Substitutions in a nanobody against a HipA-like kinase domain

The target was a bacterial protein containing a HipA-like kinase domain. The site lay across loops and short stretches of helix, and it combined hydrophobic side chains with charged ones of both signs.

Target sequence: MDDDDVEMFVKLSAGCDQAETNLAREVIAACLAADLGLPVPKPWLVEIPSEIIPVVADAQIADKLRRSSPIAFGSTRTSGFSAWATGQRLSDAMRPTASGVLLFDAVIQNPDRRADNPNCLISGNELRIIDHELAFMHKMVLLWTAPWVLGGMKDLETPGRHIFVQELKGTPIDFSSIKSQWNSLSDARLKEYEGSIPSEWATAHADVHAALKLIADARDNIDDCIKELGRILT

The starting binder was a 116-residue nanobody: QVQLVESGGGLVQPGGRLRLSCAASGFTDKILYVQWYRQSPGTERELVAAIRMFSGNADYGDSVKGRFTISRDNAKTTVYLEMNSLKPEDTATYYCSAIAKGVLYWGRGTQVTVSS

Predicted complex (target, then binder):
Amino acid sequence: MDDDDVEMFVKLSAGCDQAETNLAREVIAACLAADLGLPVPKPWLVEIPSEIIPVVADAQIADKLRRSSPIAFGSTRTSGFSAWATGQRLSDAMRPTASGVLLFDAVIQNPDRRADNPNCLISGNELRIIDHELAFMHKMVLLWTAPWVLGGMKDLETPGRHIFVQELKGTPIDFSSIKSQWNSLSDARLKEYEGSIPSEWATAHADVHAALKLIADARDNIDDCIKELGRILT
Amino acid sequence: QVQLVESGGGLVQPGGRLRLSCAASGFTDKILYVQWYRQSPGTERELVAAIRMFSGNADYGDSVKGRFTISRDNAKTTVYLEMNSLKPEDTATYYCSAIAKGVLYWGRGTQVTVSS
């Protein structure tokens, strides 16, 4: 594009600490997805100067801005894509991306890419994955079983729990490329994800550490994650 | 306003049964997980059972496995704990908690007493 403007969707913290944690989860998930070669829209940290709030015409939006952290999460707008719809099928061209996304969602504990809430956009054979704010909540879920343990992905057996499971079941899947991407994640790179979290979201610190530990542990056990996902898809 | 209200507690003899309910109201976001805990005086809170609200998949603490069953209604607004073969050591205050949009909510608890 010749101009410098970027259209994006912006997610505000709306003045509560849990929302800062959700924004931090979005950043961590987007960084990881990008490093894995998965089709996430470009993430942004968006500074919202207090000077613009008085000129916002919509009073509800102005109030939300006032209650929010001065740093928000942005996601580049994806033009020409539509929501994944009921009955949508995977083409052969989409299967490598879909299998990588499924592994990614299983590892990060994303509960929210469901048939009734796909959080996935499509245009022809191209996919985009969005809305990862509910990932990495494993520390809050008691009796949680890691995805690299036998039975750790059992929730994916439920019809509609993940939009790609039914389409991938019973098909030959080559995980070698996504496995290589997982194995390439250095500890230094994961520390860079931590550095991407603005200090304005200080209440998210413990949850960021929990997310990074999950990512590192899954990387170090990626063969077992793939084995457990293979069990689900048979 | 967001509320979790437990009910169904009471006094029961050993070997008896009870059904606890946890009714959720005021939630604008989907409830993702519901968990039952219990606590006896002078002890730490113990996990009893958990349910994933979308799938209905349940997990149980070792002390209650095979005797207790967690489930939810079709509207996903009420979670139940069916307690069978009750023992005196099941005597406790039972709490439900819910996770919605990254936030942990707690109910006020309901008393279960198992004695002859």

Residues are numbered sequentially along each chain, not by an antibody scheme. Every structure and every binding outcome here came from computational prediction, and none was measured. Each variant was built on the running best, initially the starting binder, and compared with it.

1. Phe54Met and Asn57Arg both altered CDR2. The binder's Phe54 had rested against target Arg114, Gly160 and Arg161, and its Asn57 had hydrogen-bonded to target Asp155. The variant was predicted to be strongly affinity-lowering and was dropped. No reliable binding pose emerged, so neither substitution could be blamed individually.

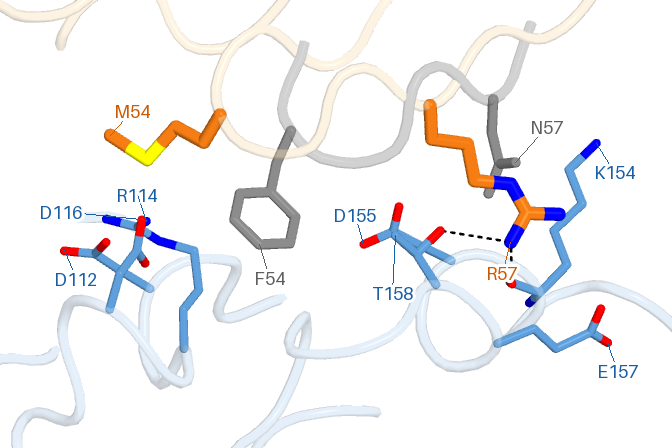
Phe54Met and Asn57Arg near target Arg114, Lys154, Asp155 and Thr158, with old side chains in gray, new ones in orange and target residues in blue. In every panel, a dashed line is a polar contact in that particular model; the description keeps to bonds found in a majority of the models.

2. Lys30Phe in CDR1 was paired with Asn57Arg. Lys30 had sat close to the like charge of target Arg114, while Asn57 had bonded to target Asp155. By prediction, the pair probably impaired binding severely, and it was discarded. The complex could not be modelled with confidence. Suspicion fell on the shared Arg57, which may have crowded positive charge near the binder's Arg52 and the target's Lys154.

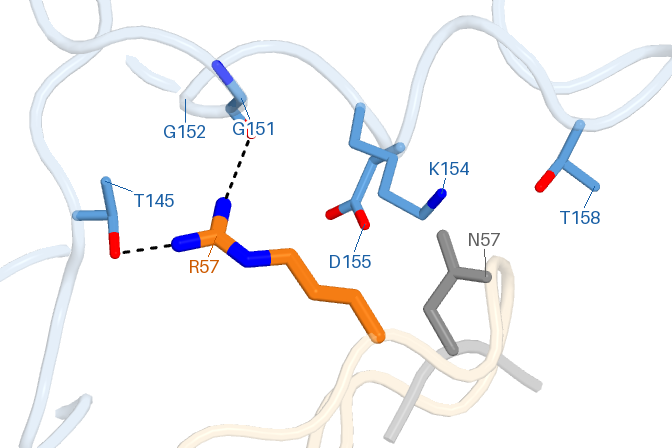
Asn57Arg with target Thr145, Lys154, Asp155 and Thr158.

3. Leu32Ile in CDR1 came with Ala58Tyr in CDR2. Leu32 had only grazed target Pro111, Leu134 and Met137, and Ala58 had grazed target Lys154. In this binder, the pair reduced predicted binding and was not kept. With no dependable pose, the cause remained open, although tyrosine demands far more room than alanine.

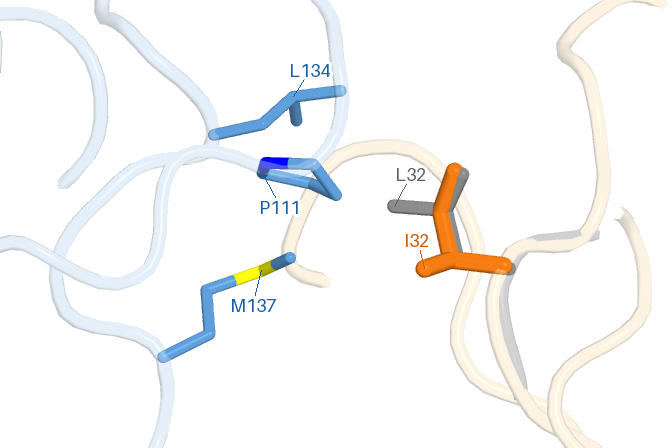
Leu32Ile with target Pro111, Leu134 and Met137.

4. Phe54Tyr added a hydroxyl to the ring lying against target Arg114, Gly160 and Arg161, and Asn57Lys replaced the hydrogen-bond partner of target Asp155. The variant was classed as strongly affinity-lowering in the calculations, leaving the starting binder as the running best. It yielded no convincing pose. Once again, a positive residue at 57 had fared poorly in a loop containing Arg52, though never as the sole substitution.

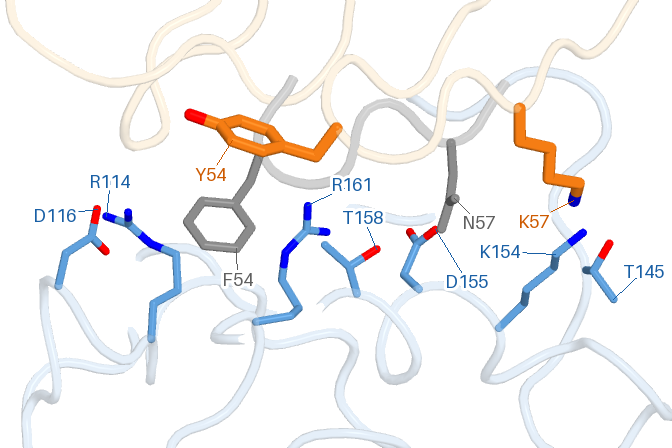
Phe54Tyr and Asn57Lys with target Arg114, Lys154, Asp155, Thr158 and Arg161.

5. Arg52Asp reversed a charge in CDR2, and Val103Pro altered CDR3. Arg52 had lain against target Asp155, and Val103 against target Gln18. The models indicated that the pair probably improved binding, and it became the running best. Asp52 formed a salt bridge with target Arg161, and Pro103 contacted target Cys16 as well as Gln18. These gains may have outweighed the like charge between Asp52 and target Asp155, which also lost its hydrogen bonds from binder Ser55 and Asn57. The credit could not be divided between the substitutions.

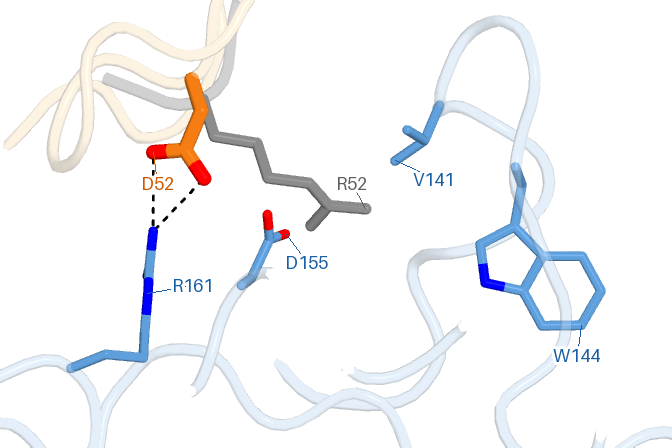
Arg52Asp with target Val141, Trp144, Asp155 and Arg161.

6. Asp52Asn neutralized the side chain that bridged to target Arg161 and sat near target Asp155. In this binder, it sharply reduced predicted binding, so Asp52 stayed. No trustworthy pose was found. Because asparagine is nearly the same shape as aspartate, the result suggested that attraction to Arg161 mattered more than repulsion from Asp155.

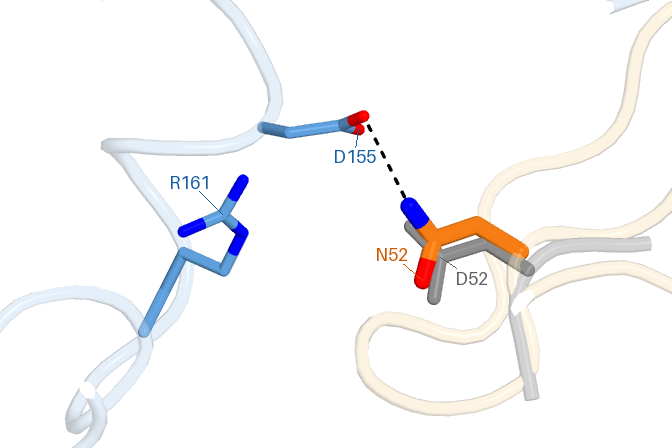
Asp52Asn with target Asp155 and Arg161.

7. Leu32Ile and Tyr33Leu changed neighboring CDR1 residues. Leu32 now packed against target Pro111 and Leu134, while Tyr33 only brushed target Pro111 and Val141. The variant was predicted to be roughly affinity-preserving, and the running best stood. Ile32 kept the leucine's contacts, Leu33 settled against Val141, and binder Lys101 gained a salt bridge to target Asp131. This nonpolar patch apparently accepted more than one hydrophobic shape.

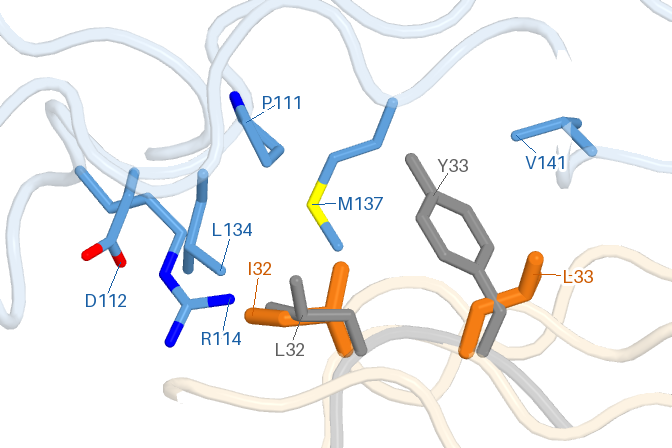
Leu32Ile and Tyr33Leu with target Pro111, Leu134, Met137 and Val141.

8. Phe54Glu put an acid in place of the ring that contacted target Arg114, Thr158, Gly160 and Arg161. The models suggested that it probably impaired binding greatly, and it was set aside. The pose became uncertain. Nearby arginines might seem to invite glutamate, but they also offer nonpolar stems and flat faces, and packing against these may have mattered more than charge.

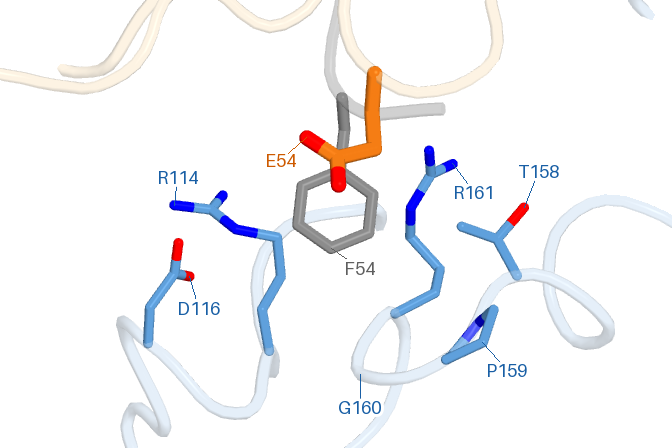
Phe54Glu with target Arg114, Asp116, Thr158, Gly160 and Arg161.

9. Phe54Ser shrank the same side chain, and Asp59Ala trimmed a CDR2 residue that lay against target Leu143. In this binder, the pair greatly reduced predicted binding and was dropped. No credible pose resulted. Serine plausibly left too little nonpolar surface at 54, though the loss of Asp59 could also have contributed.

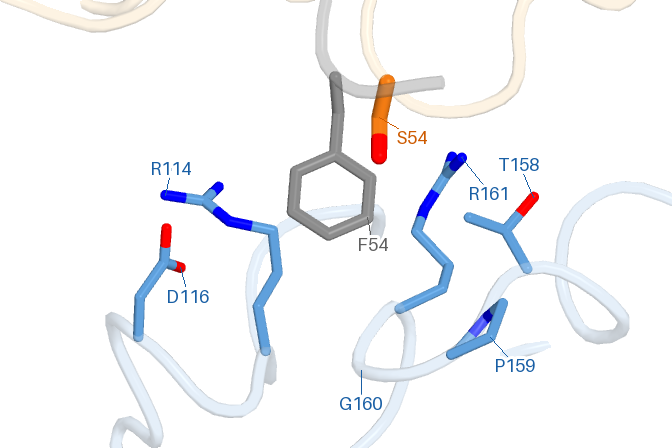
Phe54Ser with target Arg114, Thr158, Gly160 and Arg161.

10. Ala100Phe enlarged a CDR3 residue that had made only slight contact with target Leu134 and Met137. The variant was computed to be strongly affinity-lowering, so Ala100 remained. The ring lay against target Asp17 instead, while binder Ile99 lost its packing with target Met137, and binder Lys101 with target Glu133. The ring probably did not fit the alanine's space and disturbed the loop.

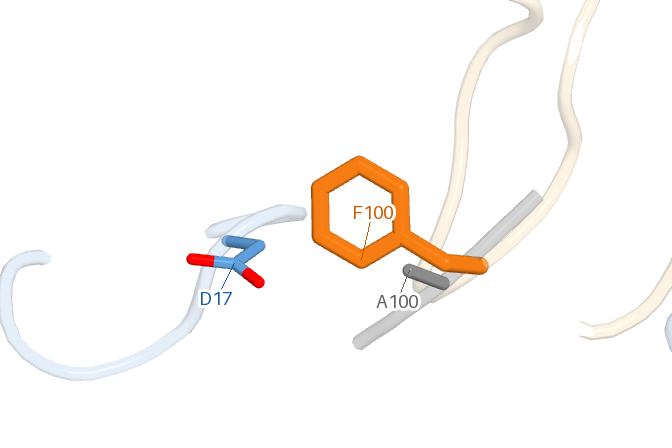
Ala100Phe with target Asp17.

11. Pro103His replaced the proline resting on target Cys16 and Gln18. According to the models, it probably impaired binding, and Pro103 was retained. His103 merely skimmed target Cys16 and Ala19, and a restored hydrogen bond from binder Asn57 to target Asp155 did not compensate. Proline's compact, rigid ring likely sat more snugly on this surface.

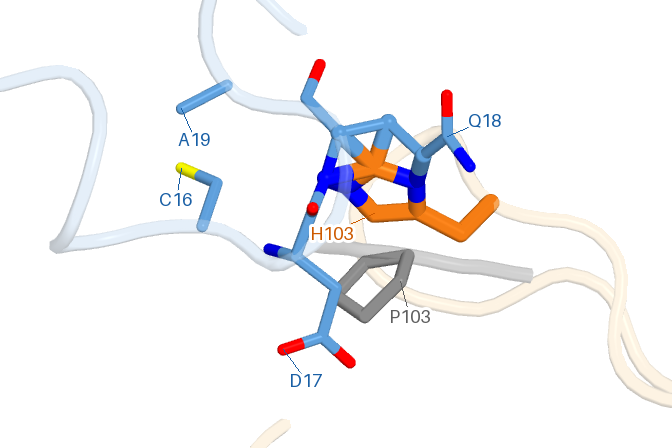
Pro103His with target Cys16, Asp17, Gln18 and Ala19.

12. Leu32Ala shortened the side chain on target Pro111 and Leu134, and Asp52Pro removed the acid that bridged to target Arg161 beside Asp155. In this binder, the pair reduced predicted binding and was not carried forward. Ala32 scarcely reached target Met137, and Pro52 lay against Asp155. Binder Phe54 gained contact with Pro111 but left target Thr158, Gly160 and Arg161. Lost packing, the lost salt bridge, or both could have been responsible.

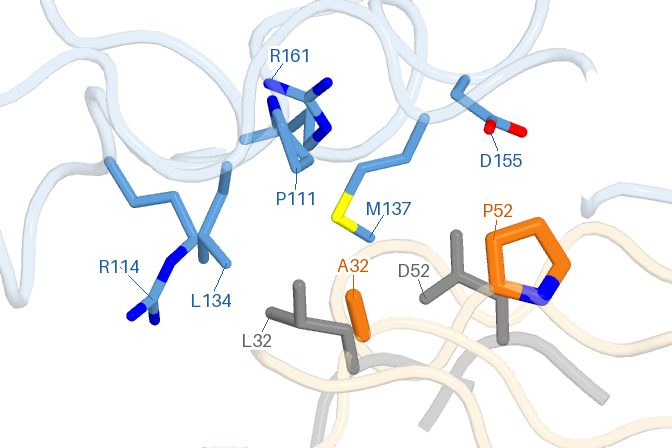
Leu32Ala and Asp52Pro with target Pro111, Leu134, Met137, Asp155 and Arg161.

13. Phe54Met, this time alone, replaced the ring against target Arg114, Thr158, Gly160 and Arg161. The variant was predicted to be affinity-enhancing and became the running best. Of those partners, Met54 kept only Arg161. Binder Leu32 shifted from target Leu134 to Arg114 and binder Tyr33 gained packing on target Pro111 and Leu143, while CDR3 lost some contacts. This mixed picture did not clearly explain the gain, but methionine's flexible, nonpolar chain may have let the loops resettle.

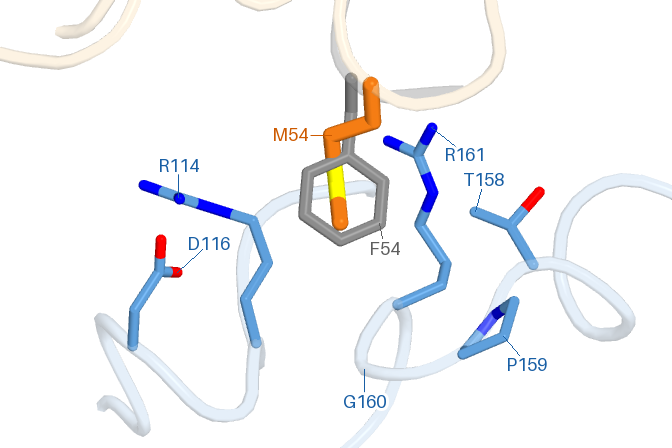
Phe54Met with target Arg114, Thr158, Gly160 and Arg161.

14. Lys30Phe and Asn57Arg were applied to the new running best. Lys30 had bridged to target Asp116 while close to the like charge of Arg114, and Asn57 had only a glancing contact with target Leu143. The models indicated that the pair probably improved binding, and both were kept. Phe30 packed against Arg114, removing a repulsion. Arg57 formed a salt bridge with target Asp155, hydrogen-bonded to the Leu143 backbone, and lay along Leu143 and Lys154 despite that lysine's positive charge. The same pair had fared very poorly in variant 2, so context mattered. Plausibly, replacing Arg52 with aspartate had opened the way for another arginine near Asp155, although positions 54 and 103 had also changed.

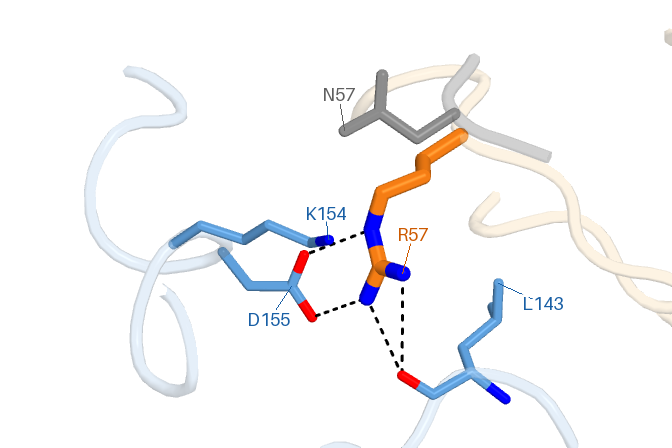
Asn57Arg with target Leu143, Lys154 and Asp155.

The best design overall carried Lys30Phe, Arg52Asp, Phe54Met, Asn57Arg and Val103Pro. Its interface was modelled with confidence, and it was predicted to bind far better than the starting binder.

Final sequence: QVQLVESGGGLVQPGGRLRLSCAASGFTDFILYVQWYRQSPGTERELVAAIDMMSGRADYGDSVKGRFTISRDNAKTTVYLEMNSLKPEDTATYYCSAIAKGPLYWGRGTQVTVSS

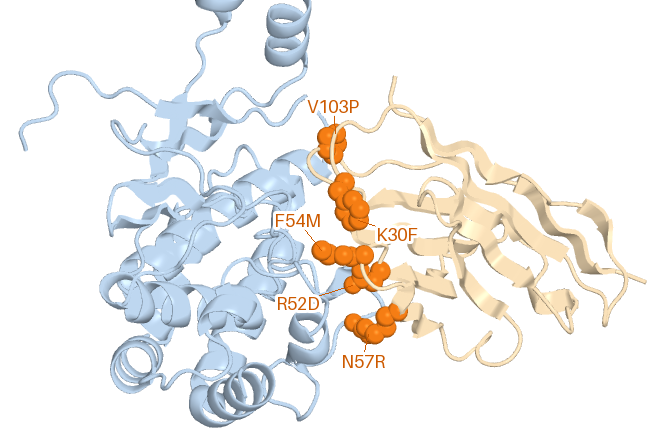
The whole final complex, with the target in pale blue, the binder in pale orange and the side chains that differ from the start as orange spheres.

For this target, the predictions favored a CDR2 with an acid at 52 facing target Arg161 and a flexible hydrophobic residue at 54 against target Arg114, Thr158, Gly160 and Arg161. In that setting they also favored Arg57 reaching target Asp155, together with Phe30 on Arg114. They supported sizeable hydrophobic residues at binder positions 32 and 33, a small residue at 100, and proline at 103 against target Cys16. Other modelled contacts were never varied: binder Leu47 and Ala50 covered target Leu142, binder Gln35 bonded to the nearby backbone, and binder Lys101 bridged to target Asp112 and Asp131. The predictions disfavored asparagine at 52, glutamate at 54, a bulky ring at 100 and histidine at 103. Less certainly, because other substitutions came with them, they disfavored serine or tyrosine at 54, tyrosine at 58, and a positive residue at 57 while Arg52 remained.